The target is a Gloeobacter protein annotated as a ferredoxin: MDGSQPAGSVQDQMWRCIDLCLSAHHMCLATAMHRIELGGEAADLAQVRLLLDCAELCQTHANLMSRQSEFHVRVSPLCAEACNRAATACEMLKDDPQAQACAKACRLASESCEKMTYAGSALGATA

The starting binder is a nanobody: QVQLVESGGGLVQAGGSLRLSCAASGYTSSVKAYGWFRQAPGKEREGVAAMVVSSGGTLYADSVKGRFTISRDKGKNTVYLQMDSLKPEDTATYYCAARFLRRDGRTYEQWGQGTQVTVSS

Predicted starting complex, target first:
Amino acid sequence: MDGSQPAGSVQDQMWRCIDLCLSAHHMCLATAMHRIELGGEAADLAQVRLLLDCAELCQTHANLMSRQSEFHVRVSPLCAEACNRAATACEMLKDDPQAQACAKACRLASESCEKMTYAGSALGATA
Amino acid sequence: QVQLVESGGGLVQAGGSLRLSCAASGYTSSVKAYGWFRQAPGKEREGVAAMVVSSGGTLYADSVKGRFTISRDKGKNTVYLQMDSLKPEDTATYYCAARFLRRDGRTYEQWGQGTQVTVSS
Repeated sequence: MDGSQPAGSVQDQMWRCIDLCLSAHHMCLATAMHRIELGGEAADLAQVRLLLDCAELCQTHANLMSRQSEFHVRVSPLCAEACNRAATACEMLKDDPQAQACAKACRLASESCEKMTYAGSALGATA
Repeated sequence: QVQLVESGGGLVQAGGSLRLSCAASGYTSSVKAYGWFRQAPGKEREGVAAMVVSSGGTLYADSVKGRFTISRDKGKNTVYLQMDSLKPEDTATYYCAARFLRRDGRTYEQWGQGTQVTVSS
């Protein structure tokens, strides 16, 4: 059940962020392999590397949040940036459903990371 | 750097409403989030509501959910706090804040001077 408007605590928003980052992690891995299989410009080294970097940052960030590590606040902006760049790269494959789904997952993760970093910490989330 | 000027505070009876405004000027394009905080005498400053600039996403303290609404007019660089169903315990100095991200990954805030809200019973 999607809580489209905050009905729960800051902790509920952290759990949602974890779920979105894990989804983006999986989508980035799958989409990196998908781009390699397509070949040509889709398999460009820089684009594949970006997806792999984004996947790693998303997993790391989710892990930090899951254990309530103080470091998650420092990693979250970097995770958000990687997600935005990965989404842009995937959006360029306009007729590719796999890439478009990855872009959506990355955009949602980025928005949630920014919310947790900038708004959540202001309302008492740990730094 | 940004400058933040709050207005709209005052005296109101319990159950009433007020709308606070925060005019932002300066390098507002670098702001990541705007927030409202409050501080009652003898208490620590507490966050009330916040809004992320990029997405418009909002968060509220539990004590004000359903009663307060943060919003922003992008064209005027003004952030609002609509406060409904006010209670005496909402009495405080209310501050507007802007949050930034430094290149080293740390966040920091800049604050307005505050505006007094007093809710009489």

The site is mostly helical. The nanobody's CDR2 lies against the target's charged Glu111, Glu114 and Lys115, while CDR1 and CDR3 gather around the target's Tyr118. Nearby, the target offers a nonpolar patch of Ala119, Ala122 and Leu123.

All structures and binding outcomes here are computed, and none comes from an assay. Residues are numbered sequentially along each chain, not by an antibody scheme. Each mutant is compared with the parent, the best design up to that point.

The first mutant changes Ser54 to Gly in CDR2, where the serine hydrogen-bonds to the target's Glu114. The predicted effect is strongly negative. No reliable binding pose emerges, perhaps because glycine both removes the hydroxyl and loosens the loop.

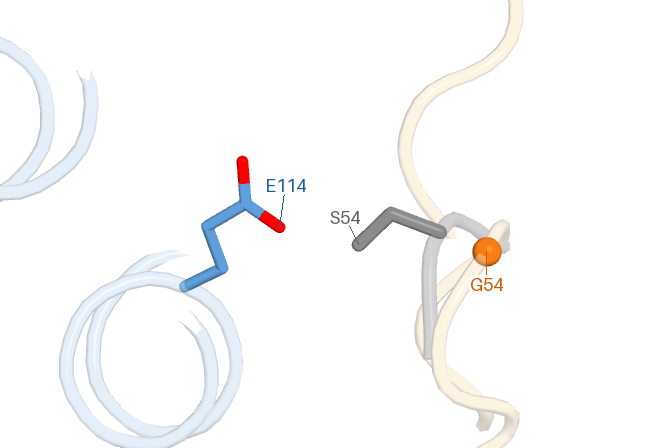
Ser54 to Gly beside Glu114, overlaid on the parent's pose, with the old side chain gray, the new one orange and target residues blue. The close-ups each come from a single predicted structure, whose polar contacts are dashed; the description keeps to bonds found in a majority of the models.

Next come Ala50 to Ile, Ser54 to Tyr and Leu101 to Phe. On the target, Ala50 touches Ala119, Ser54 bonds to Glu114, and Leu101, in CDR3, rests against Pro77 and Tyr118. This mutant is a far poorer predicted binder and cannot be placed with confidence. All three side chains grow, so crowding is plausible.

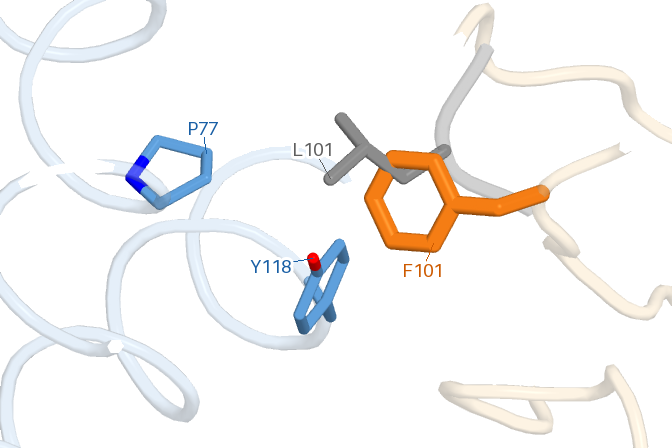
Leu101 to Phe on the parent's pose, with the target's Pro77 and Tyr118.

Ser54 to Arg revisits the Glu114 contact, paired with Leu59 to Thr, which replaces a CDR2 side chain touching the target's Gln13, Lys115, Ala119 and Leu123. The pair is predicted to strengthen binding and becomes the parent. Arg54 forms a salt bridge with the target's Glu114 and reaches its Asn84, while Thr59 gives up Gln13 but hydrogen-bonds to the backbone of Ala119. Either new polar interaction could explain the gain.

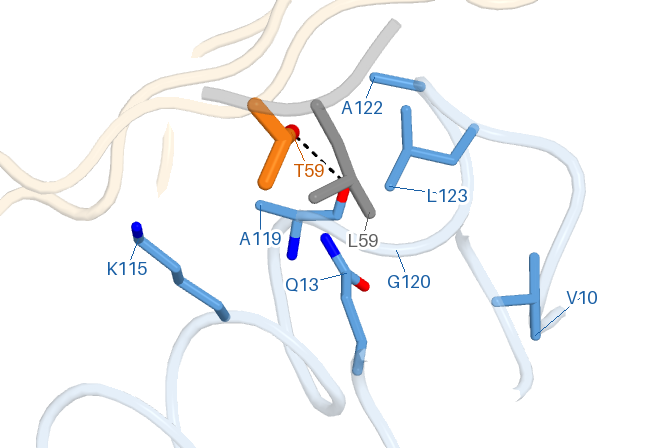
Leu59 to Thr near the target's Lys115, Ala119 and Leu123.

In CDR3, Asp104 to Gly accompanies Glu109 to Gln. Asp104 hydrogen-bonds through its backbone to the target's Arg74, and Glu109 has no consistent partner. The combination is predicted to be highly deleterious, leaving no trustworthy pose. Glycine may make the loop too flexible, though this mutant cannot separate the two mutations.

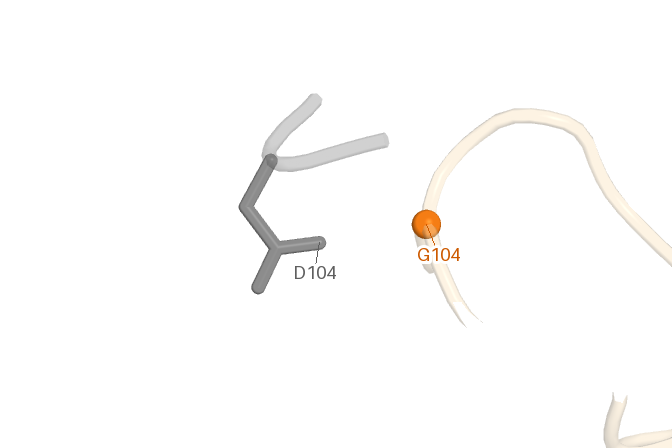
Asp104 to Gly on the parent's pose, with no target residue near enough to draw.

Arg106 to Tyr replaces a CDR3 charge that sits close to the target's likewise positive Arg74. The mutation is predicted to be neutral, and the parent stays. Tyrosine lies against Arg74 without repelling it, so the original charge pairing probably costs little.

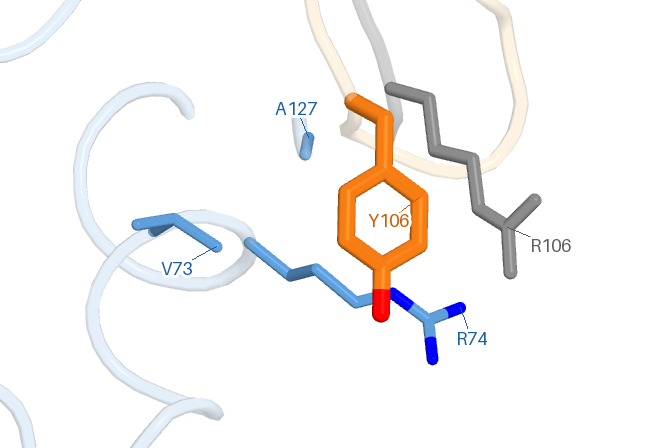
Arg106 to Tyr with the target's Val73, Arg74 and Ala127.

Leu101 to Trp changes only the side chain resting on the target's Pro77 and Tyr118. It is predicted to weaken binding greatly. There is no dependable pose to inspect, but a space that suits leucine may be too tight for an indole ring.

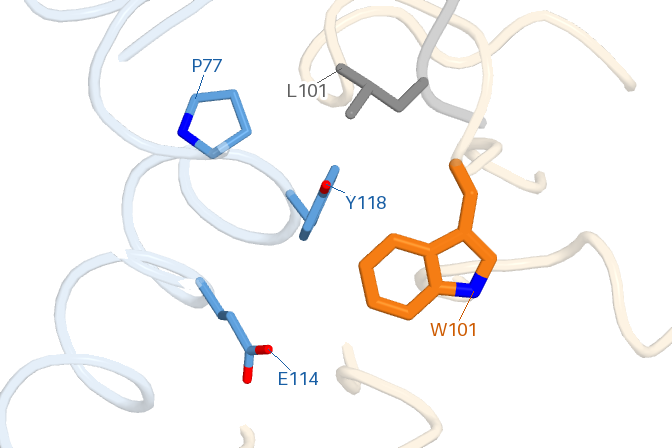
Leu101 to Trp on the parent's pose, among the target's Pro77, Glu114 and Tyr118.

Another mutant combines Thr58 to Ile, Thr59 to Glu and Leu101 to Phe. Thr58 grazes the target's Lys115, Thr59 contacts its Lys115, Ala119 and Leu123, and Leu101 meets its Pro77 and Tyr118. The predicted effect is sharply negative, with no convincing pose. A ring at 101 is again a suspect, as is a charge at 59 beside nonpolar surface.

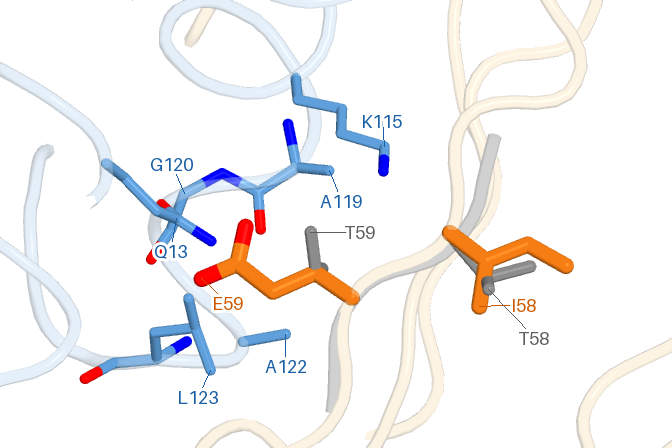
Thr59 to Glu and Thr58 to Ile on the parent's pose, near the target's Lys115, Ala119 and Leu123.

Ser55 to Tyr, Gly57 to Ser and Arg99 to Val arrive together. In CDR2, Ser55 brushes the target's Glu111 and Glu114, and Gly57 its Lys115. In CDR3, Arg99 hydrogen-bonds to the target's Ser121 and Tyr118 backbone. The result is a better predicted binder, and all three mutations carry forward.

Tyr55 spreads over the target's Ser110, Glu111 and Glu114, hydrogen-bonding to Ser110. Ser57 bonds to Glu111, and Val99 trades the arginine's hydrogen bonds for contact with the target's Ala122. Elsewhere, Arg54 adds a salt bridge to the target's Glu81, and the binder's Phe37 and Ala50 reach Leu123. The benefit may come from a closer overall fit.

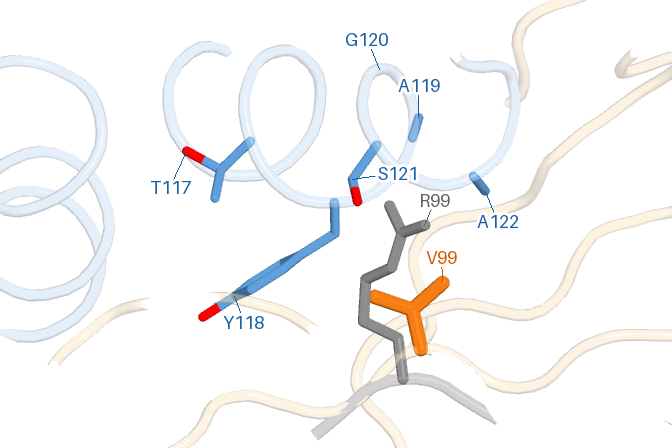
Arg99 to Val beside the target's Tyr118, Ser121 and Ala122.

From this parent come Tyr55 to Lys, Asp104 to Tyr and Arg106 to Gln, altering the ring over the target's Ser110 and both residues near its Arg74. Together they are predicted to be severely deleterious. The pose is too uncertain to show why, although losing the ring at 55 could contribute.

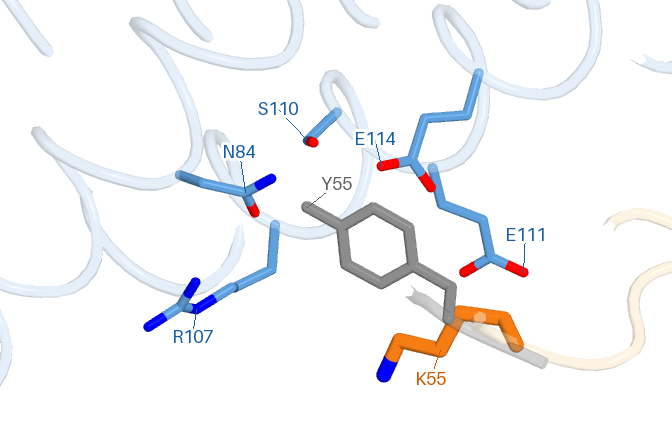
Tyr55 to Lys with the target's Ser110, Glu111 and Glu114.

Tyr55 to Ser, on its own, restores the starting residue opposite the target's Ser110, Glu111 and Glu114. This is predicted to weaken binding. Serine keeps only the Glu111 contact, while the binder's Ser57 loses its hydrogen bond and Val52 leaves the target's Lys115. The tyrosine seems to help seat its neighbors as well as cover the helix.

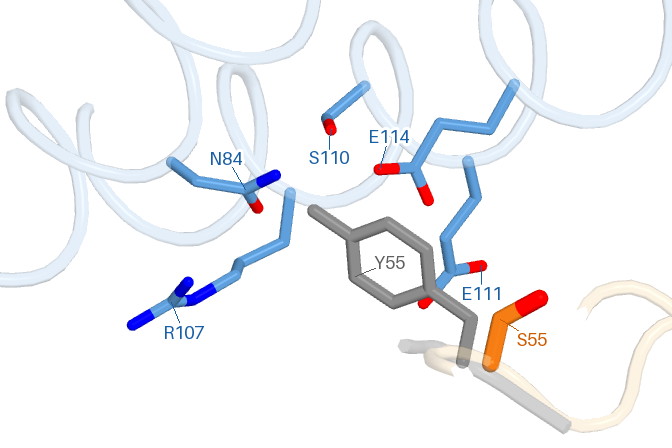
Tyr55 to Ser facing the target's Ser110, Glu111 and Glu114.

Tyr55 to Asn replaces the same ring, this time with Arg106 to Phe beside the target's Arg74. The mutant is a much poorer predicted binder. Asn55 touches the target's Glu111 and bonds to Glu114, and Phe106 leans on Arg74, but Arg54 loses its bridge to Glu81. A small amide apparently cannot stand in for the ring, though Phe106 may share the blame.

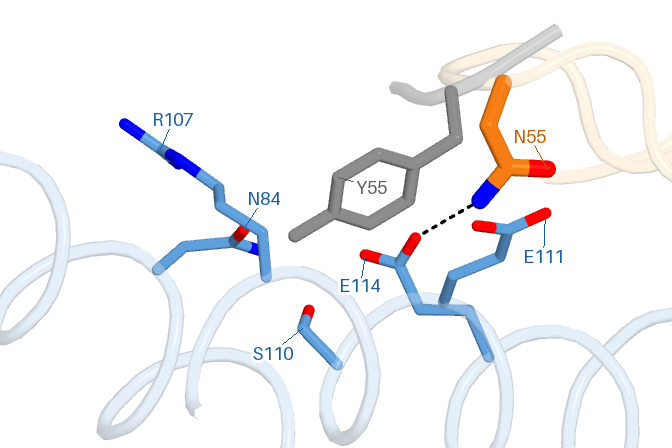
Tyr55 to Asn near the target's Ser110, Glu111 and Glu114.

Arg54 to Ser, Tyr55 to Ser and Thr59 to Leu are all reversions. In the parent, Arg54 bridges the target's Glu81 and Glu114, Tyr55 bonds to its Ser110, and Thr59 touches its Leu123. The predicted effect is heavily negative. Ser54 regains its bond to Glu114, Ser55 touches Glu111, and Leu59 spreads as far as the target's Ser9, Val10 and Gln13. That broader leucine contact does not appear to offset the losses.

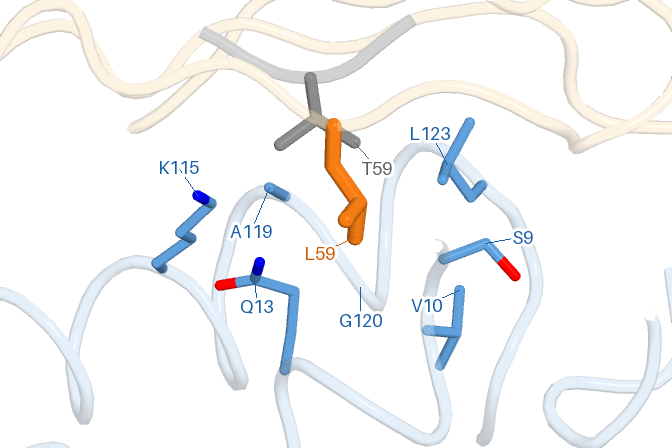
Thr59 to Leu among the target's Ser9, Val10, Gln13 and Leu123.

Lys32 to Phe, in CDR1, and Leu101 to Tyr change two side chains that lie against the target's Tyr118. They are predicted to weaken binding drastically, and no clear pose is found. Aromatic rings can stack on a tyrosine, but there may be no room here.

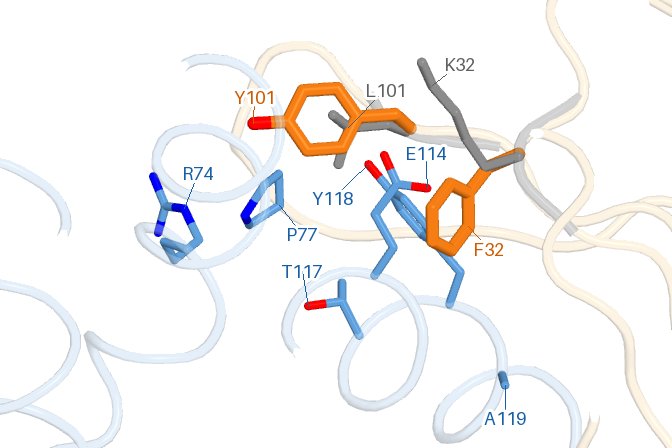
Leu101 to Tyr and Lys32 to Phe on the parent's pose, around the target's Pro77 and Tyr118.

Arg54 to Ser and Tyr55 to Ser now appear with Thr59 retained, changing the residues that face the target's Glu81, Ser110 and Glu114. The pair is predicted to be strongly deleterious. The serines keep only a bond to Glu114 and a contact with Glu111. Since the drop exceeds that for Tyr55 to Ser alone, Arg54 probably matters in its own right, plausibly through its salt bridges.

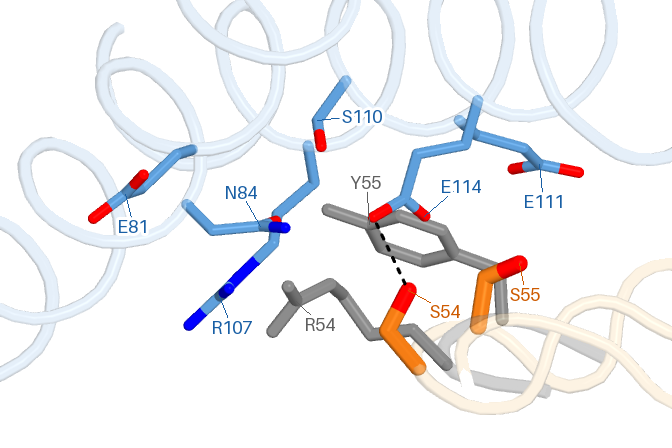
Tyr55 to Ser and Arg54 to Ser with the target's Glu81, Ser110, Glu111 and Glu114.

Tyr55 to Arg, Ser57 to Tyr and Val99 to Met replace the hydrogen-bond partners of the target's Ser110 and Glu111 and a contact with its Ala122. This makes a far poorer predicted binder. Arg55 lands beside the target's Arg107, where repulsion is likely. Tyr57 touches Glu111 and Lys115 without the serine's hydrogen bond, and Met99 still meets Ala122.

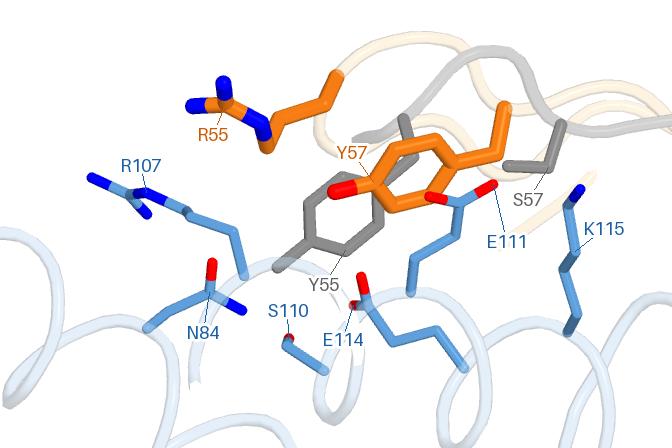
Tyr55 to Arg and Ser57 to Tyr near the target's Arg107, Glu111 and Lys115.

Glu109 to Gln returns alone, in a parent whose glutamate hydrogen-bonds to the target's Ser121. The mutation is predicted to be beneficial and is kept. Gln109 preserves that bond and adds contact with the target's Ala125. In the binder's framework, Arg45 reaches the target's Thr126, while Phe37 leaves Ala122 and Leu123. A neutral amide may suit this uncharged stretch better. The result also casts suspicion on Asp104 to Gly in the earlier pairing, although the parent differed.

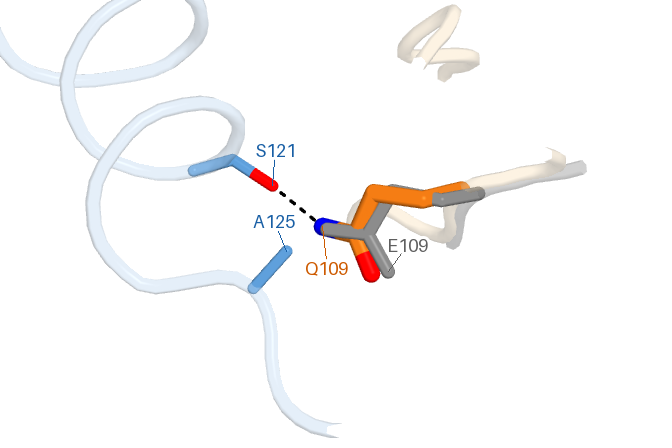
Glu109 to Gln with the target's Ser121 and Ala125.

Thr59 to Trp, Val99 to Phe and Gln109 to Trp follow. Thr59 touches the target's Leu123, Val99 its Tyr118, Ser121 and Ala122, and Gln109 its Ser121 and Ala125. The predicted effect is very negative, with no credible pose. Three large rings may be more than this closely fitted surface can accommodate.

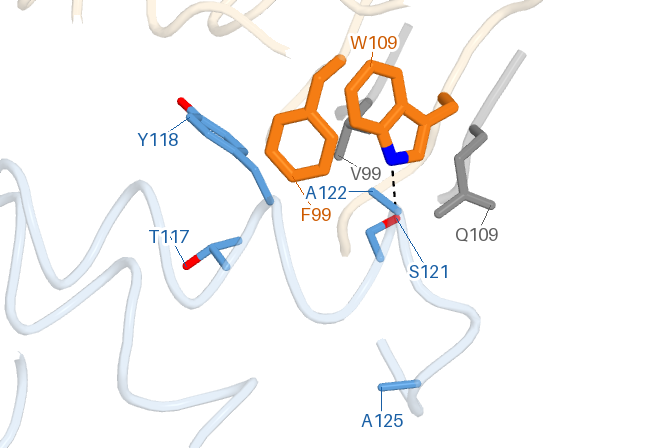
Val99 to Phe and Gln109 to Trp beside the target's Tyr118, Ser121, Ala122 and Ala125.

The best design, a far better predicted binder than the start, carries Ser54 to Arg, Ser55 to Tyr, Gly57 to Ser, Leu59 to Thr, Arg99 to Val and Glu109 to Gln: QVQLVESGGGLVQAGGSLRLSCAASGYTSSVKAYGWFRQAPGKEREGVAAMVVRYGSTTYADSVKGRFTISRDKGKNTVYLQMDSLKPEDTATYYCAAVFLRRDGRTYQQWGQGTQVTVSS

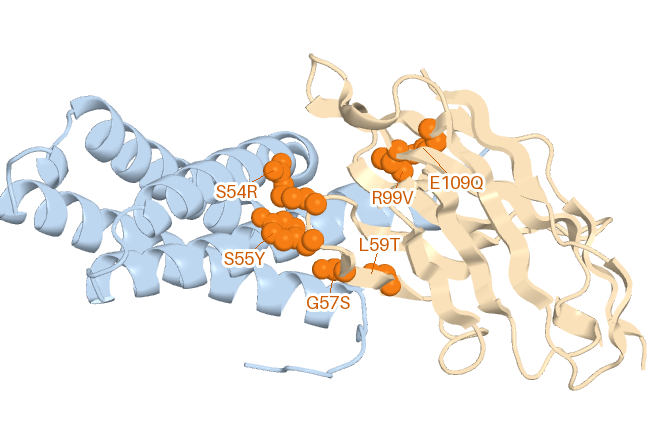
The final complex, with the target pale blue, the binder pale orange and side chains that differ from the start as orange spheres.

Against this target, the predictions favor a CDR2 with arginine at 54 for the target's Glu81 and Glu114, and tyrosine at 55 to cover the helix and bond to its Ser110. Serine at 57, threonine at 59 and valine at 99 fit this arrangement, though none is tested alone. In CDR3, they favor leucine at 101 against the target's Pro77 and Tyr118, a neutral amide at 109 by its Ser121, and probably keeping Asp104 at its Arg74. They argue against small residues at 54 and 55 and aromatic rings at 101. More tentatively, they disfavor a positive charge at 55 and added bulk along the target's Ala119 to Ala125 stretch.